Substitutions in a minibinder against an exported protein of Halobacteriovorax marinus

The starting design is a 94-residue minibinder that lays its first strand along an edge strand of the target and rests a helix on the surface alongside. The target is an exported protein from Halobacteriovorax marinus, possibly just one domain of it. All structures and binding effects here are computed, and experiments might show otherwise.

Target sequence: MKTSLILLLLSFNTFAGKYVPVSEVPKNVNATIQNYFPESKIQAAELEKKFGANVYELKVKYKDILLEIEVNENGKLRDLELER

Starting design: ETESLSISEDDDDNTITVKFEVEVDDDGDDDDYENMSLTFTFRIPKPGSDFDDISEKIEKFMVAALKAFIDFLETGNAEKFLSAIGGLIKKLAQ

The strands pair antiparallel, with backbone hydrogen bonds from binder Glu3, Leu5 and Ile7 to target Arg84, Leu82 and Leu80. On the helix, binder Met62, Val63, Leu66, Phe69 and Ile70 cover a largely hydrophobic target patch that includes Tyr36, Phe37, Leu80 and Leu82. Binder Glu59 and Lys67 add hydrogen bonds at its rim.

Each variant is compared with the parent sequence, the best design so far, and its substitutions are carried forward only if it improves on that parent.

1. S6R leaves the predicted complex with the target essentially unchanged. Ser6, on the binder's first strand, only grazes the target, whereas arginine forms salt bridges with target Asp79 and Glu81. The charges are complementary, but exposed ion pairs compete with water, which may limit their value in this parent.

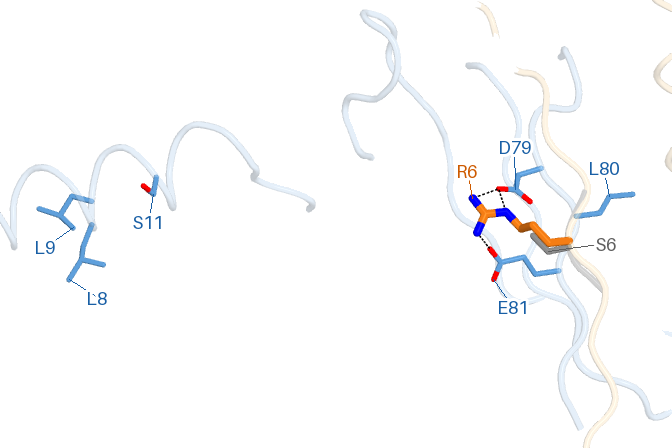
S6R beside target Asp79, Leu80 and Glu81, with the old side chain in gray, the new one in orange and target residues in blue. Throughout, dashed lines are the polar contacts of just the one model drawn; the text follows the consensus of the predictions, so the two can differ.

2. When D13N is introduced, the complex is predicted to be weaker. Asp13 sits in a binder loop with no persistent target contact, yet the variant cannot be placed reliably on the target. The contacts do not explain why removing this charge matters.

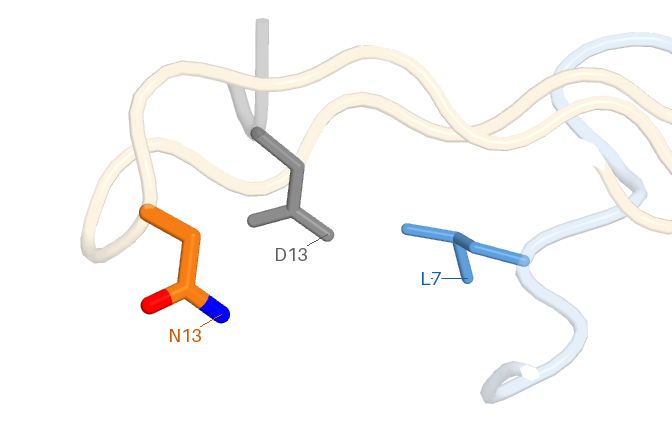
D13N near target Leu7, with the variant overlaid on the parent's pose.

3. Here D10R and E59Y are examined together, and predicted binding is diminished, with no dependable pose. Binder Asp10, on the first strand, only brushes target Leu10. Glu59 has more to lose, since it hydrogen-bonds to target Tyr36 and the backbone of Leu77. A bulky tyrosine may be unable to keep those bonds, though this variant cannot separate the two substitutions.

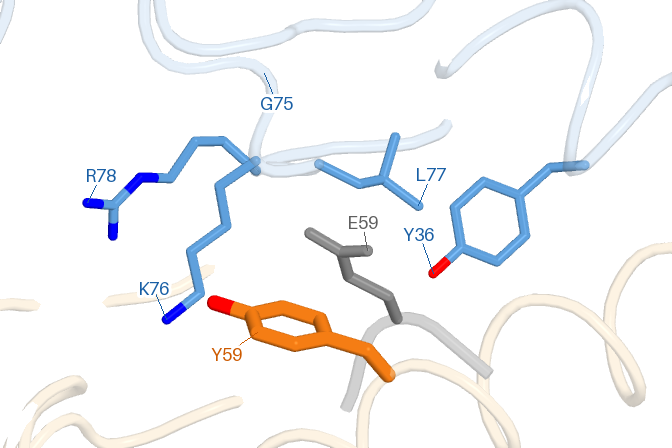
E59Y among target Tyr36, Lys76 and Leu77.

4. E1G and S55Q, placed together in the parent sequence, shift predicted binding strongly for the better. Binder residue 1 makes only glancing contact with target Arg84 before and after. On the helix, the longer Gln55 packs against target Lys76, which serine scarcely reached. Elsewhere, binder Ser6 gains contact with target Glu81, Glu9 with Arg78 through a salt bridge, and Leu73 with Leu82. The binder may be seating more closely overall, but neither substitution can be credited alone. Both are carried forward.

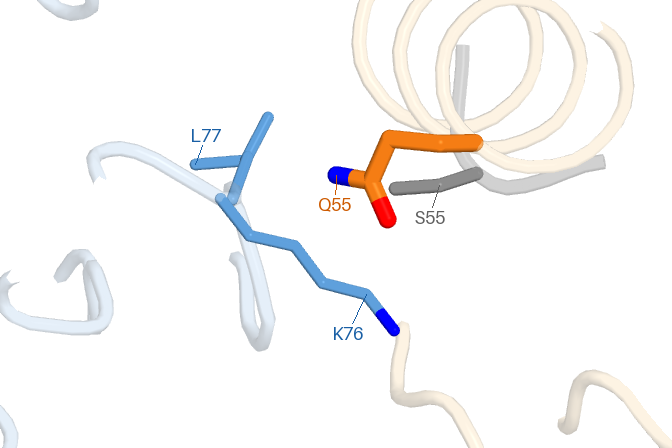
S55Q next to target Lys76 and Leu77.

5. E9V stabilizes the modelled complex. Binder Glu9 gives up salt bridges with target Lys76 and Arg78, and valine instead makes a backbone hydrogen bond with Arg78, extending the strand pairing. Binder Met62 also gains target Leu77, while Ser6 loses its packing on Glu81. Valine favors strand geometry, which is probably worth more here than the ion pairs. E9V joins the parent sequence.

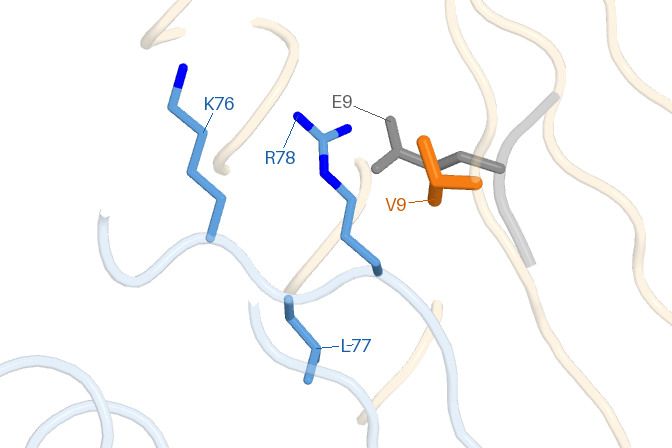
E9V alongside target Lys76, Leu77 and Arg78.

6. When E3D and E59Y are introduced, the predicted complex is much weaker and its pose uncertain. Binder Glu3 holds target Arg84 through both backbone and side chain, and aspartate keeps the charge with less reach. Tyrosine again removes the hydrogen-bonding carboxylate at position 59. Either change could contribute, although E59Y is common to this variant and variant 3.

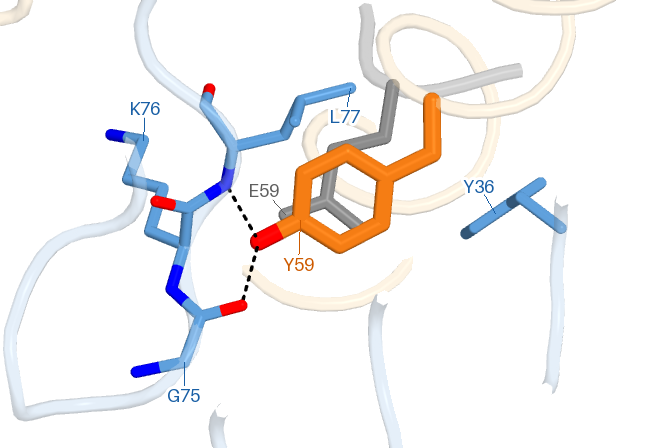
E59Y facing target Tyr36, Gly75, Lys76 and Leu77.

7. Here V63R is examined, and predicted binding is sharply diminished. Val63 on the binder helix packs against target Tyr36 and Phe37, and with arginine no convincing pose emerges. A long, charged side chain probably cannot fit where a compact hydrophobic one meets these rings.

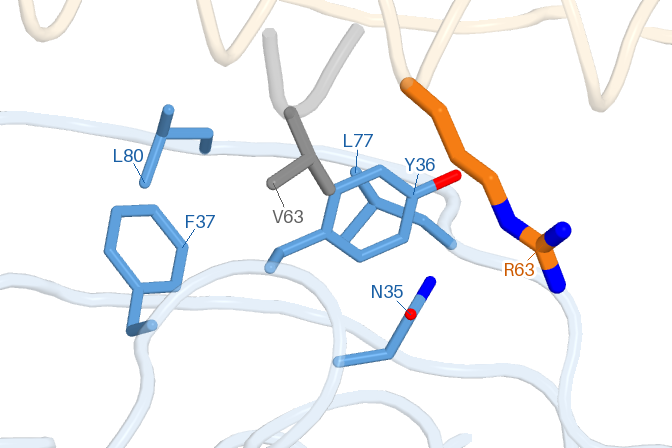
V63R against target Asn35, Tyr36 and Phe37.

8. E59L, placed in the parent sequence, shifts predicted binding very unfavorably, leaving no reliable pose. Leucine is close to glutamate in size, but its side chain cannot hydrogen-bond to target Tyr36 or the Leu77 backbone. With only one residue changed, this points to the polar bonds as the likely reason Glu59 matters.

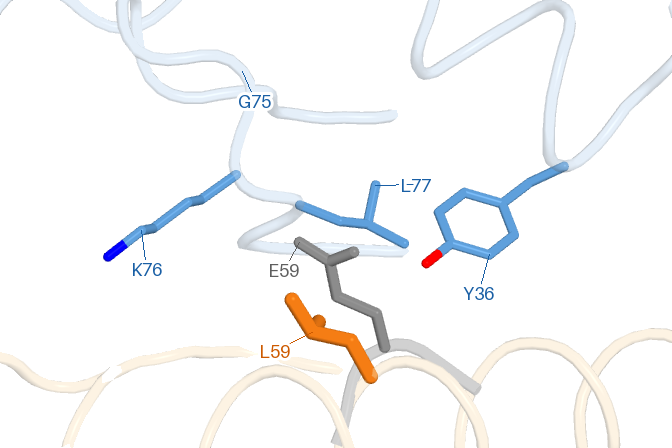
E59L near target Tyr36 and Leu77, with the variant overlaid on the parent's pose.

9. S6T with L73H greatly destabilizes the modelled complex, and the binder's placement becomes doubtful. Binder Ser6 only skims target Asp79, Leu80 and Glu81, while Leu73 on the helix packs against target Leu82 and Arg84. Putting a polar ring into that packing looks the more disruptive change, but the two effects are not separated.

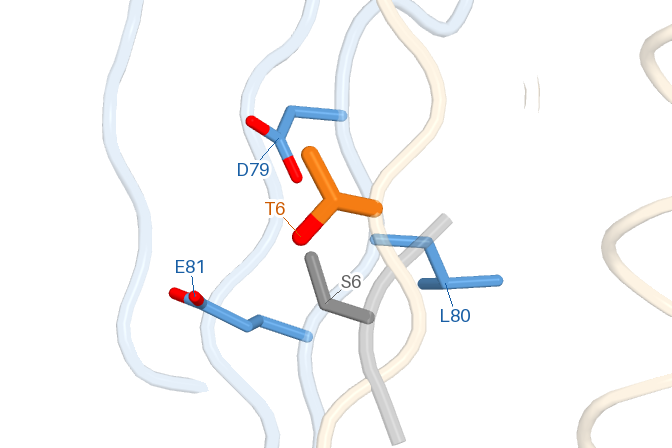
S6T opposite target Asp79, Leu80 and Glu81.

10. When E59I is introduced, the complex is predicted to be far weaker, with no settled pose. Like leucine, isoleucine offers hydrocarbon where the binder's glutamate bonded to target Tyr36 and Leu77. A different hydrophobic shape apparently does not make up for those bonds.

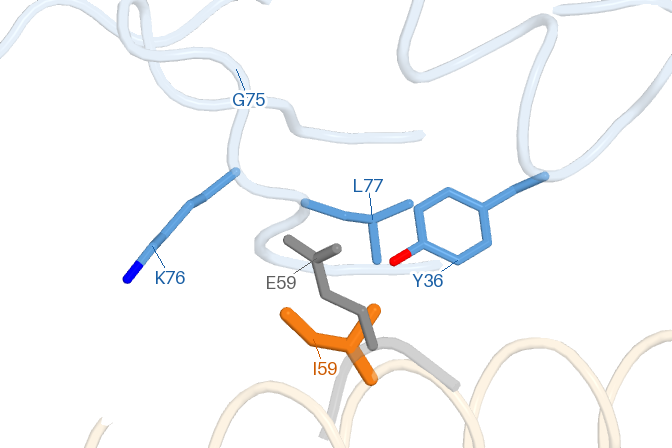
E59I surrounded by target Tyr36, Lys76 and Leu77.

11. Here K67E is examined, and predicted binding is diminished. Lys67 on the binder helix hydrogen-bonds to the backbone of target Tyr36 and packs on Phe37. Glutamate cannot donate that bond, and instead hydrogen-bonds to target Tyr62 and forms a salt bridge with target Lys63. Meanwhile binder Glu3 loses its salt bridge with target Arg84, and Ile70 its packing on Leu82. The new contacts seem not to repay these losses.

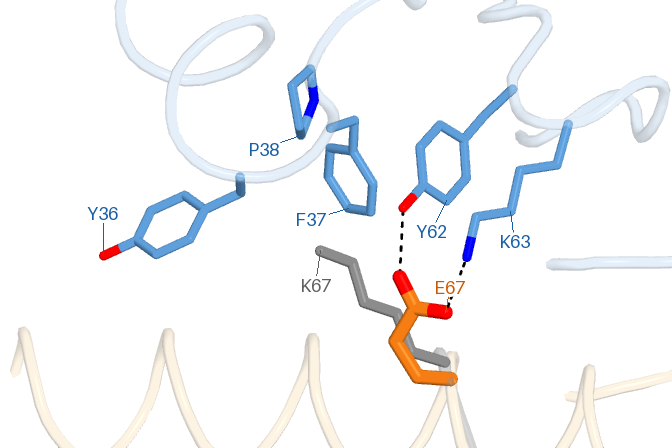
K67E amid target Tyr36, Phe37, Tyr62 and Lys63.

12. E59S and M62T, placed together in the parent sequence, shift predicted binding steeply downward, and no trustworthy pose remains. Serine is polar but probably too short to reproduce the bonds of binder Glu59. Threonine likewise lacks the reach of binder Met62, which lies across target Leu77, Asp79 and Leu80. How the cost divides between them is unknown.

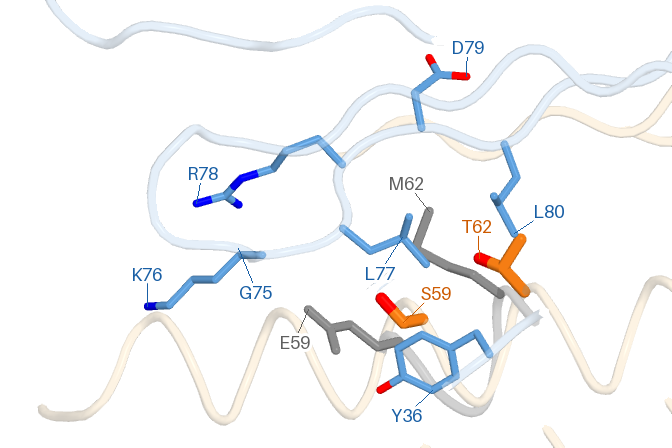
E59S and M62T near target Tyr36, Leu77, Asp79 and Leu80, with the variant overlaid on the parent's pose.

13. I7Y severely destabilizes the modelled complex, which no longer has a well-defined pose. Binder Ile7 sits within the strand pairing, bonded through its backbone to target Leu80. Tyrosine has the same backbone groups, so its larger ring presumably disturbs the packing that keeps the strands aligned.

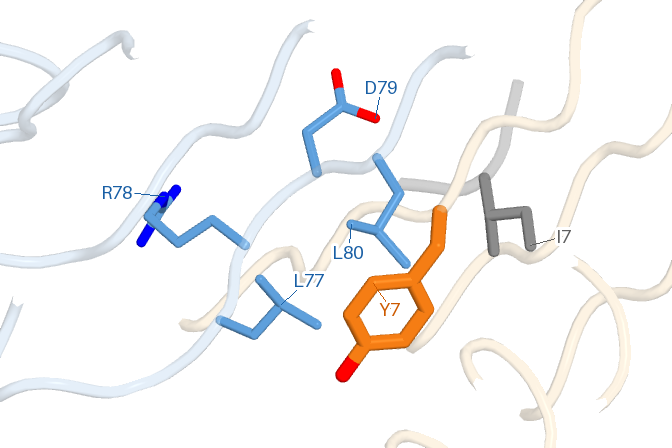
I7Y beside target Leu77, Arg78, Asp79 and Leu80.

14. When S6R is introduced into the current parent sequence, the predicted complex is tighter. Where serine made only slight contact, arginine packs against target Asp79 and Glu81 and forms a salt bridge with Asp79. Binder Val9 also gains a further hydrogen bond involving the backbone, to target Arg78. The same substitution was neutral in variant 1, so its value appears to depend on the intervening changes, perhaps the longer strand pairing. S6R is carried forward.

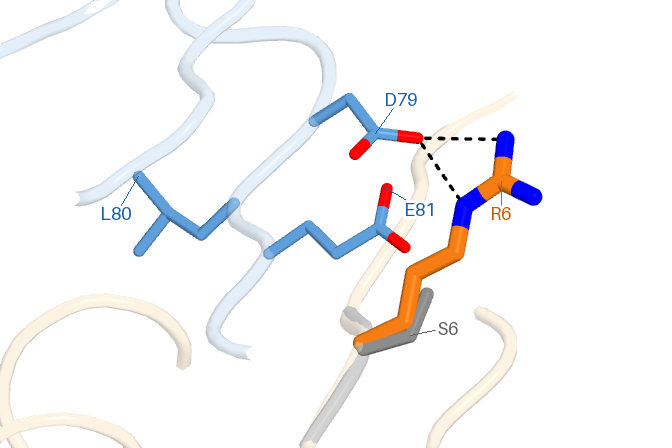
S6R across from target Asp79, Leu80 and Glu81.

15. Here R43P is examined, and predicted binding is diminished. Position 43 lies on the binder's third strand, and neither residue makes lasting contact with the target. Proline lacks a backbone NH and suits strands poorly, so the effect may act through the binder's own fold.

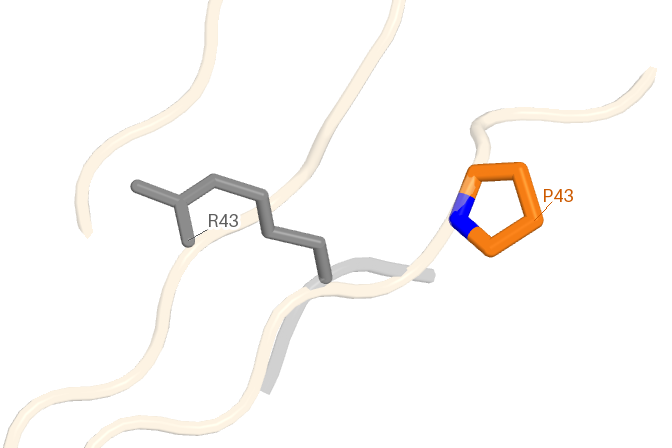
R43P with the parent overlaid on the variant's pose, and no target residue close enough to draw.

16. I16V, placed in the parent sequence, leaves predicted binding about where it was. Neither side chain on the binder's second strand engages the target, and valine keeps the branched, hydrophobic character of isoleucine. The parent sequence is retained.

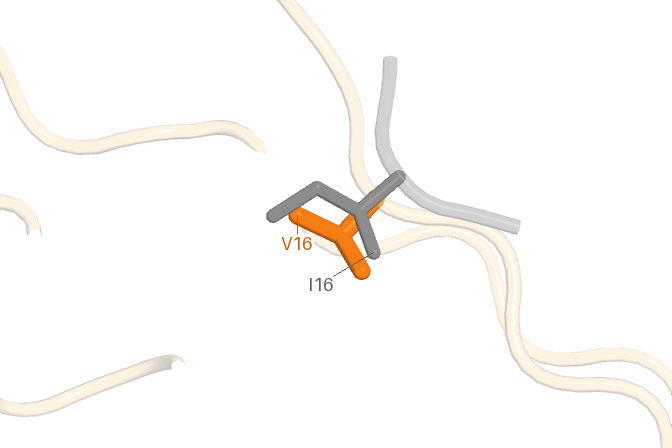
I16V, with no target residue near enough to be shown.

17. F69I strongly destabilizes the modelled complex. Phe69 on the binder helix packs on target Leu82, whereas isoleucine holds no contact and the pose shifts. Binder Arg6 gains a salt bridge with target Glu81 but loses packing on Asp79. Binder Ser4 loses target Glu83, and Val9 loses its extra bond to Arg78. The aromatic ring may therefore help position the strand as well as the helix.

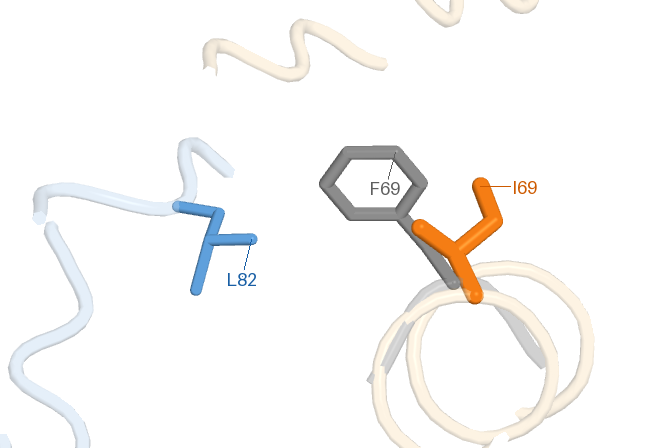
F69I next to target Leu82.

18. When L73A is introduced, the predicted complex is much weaker. Alanine still touches target Arg84 but no longer reaches Leu82. Binder Lys67 gains packing on target Tyr62 as Ile70 loses it, and Val9 loses its extra bond to target Arg78. Together with the histidine in variant 9, this suggests that position 73 needs a sizeable hydrophobic side chain.

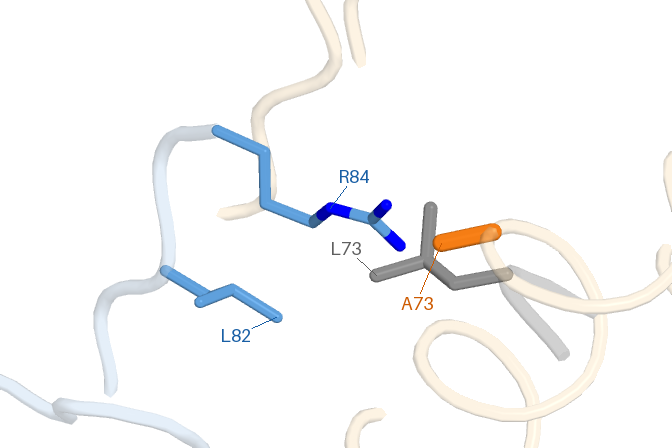
L73A beside target Leu82 and Arg84.

The best design overall is variant 14, carrying E1G, S6R, E9V and S55Q. It is predicted to bind far better than the starting design, with a confidently modelled interface.

Final design: GTESLRISVDDDDNTITVKFEVEVDDDGDDDDYENMSLTFTFRIPKPGSDFDDIQEKIEKFMVAALKAFIDFLETGNAEKFLSAIGGLIKKLAQ

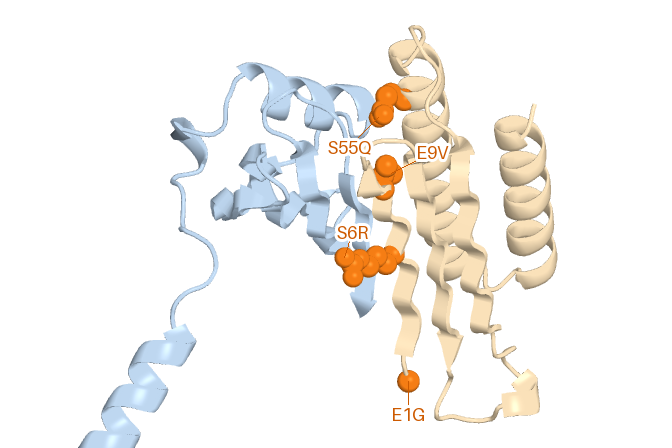
The final complex, with the target in pale blue, the binder in pale orange and side chains that differ from the start as orange spheres.

For this target, the predictions favor a binder strand paired through positions 3, 5, 7 and 9 with target Arg84, Leu82, Leu80 and Arg78. Branched hydrophobic residues suit positions 7 and 9. In that setting, arginine at 6 complements target Asp79 and Glu81, while Glu3 keeps its salt bridge with Arg84.

On the binder helix, they favor compact Val63 against the target's aromatic rings, and the bulk of Phe69 and Leu73 over target Leu82. Met62, Leu66 and Ile70 complete this hydrophobic face, though none was varied alone. At the rim, Glu59 and Lys67 supply the preferred hydrogen bonds around target Tyr36. Gln55 reaches target Lys76, but its predicted benefit cannot be separated from that of Gly1.

The predictions argue against replacing the carboxylate at binder position 59, putting arginine at 63 or tyrosine at 7, reversing the charge at 67, shrinking 69 or 73, and placing proline in the third strand. New salt bridges alone are a poor guide, since they do not appear to compensate for lost packing or backbone hydrogen bonds.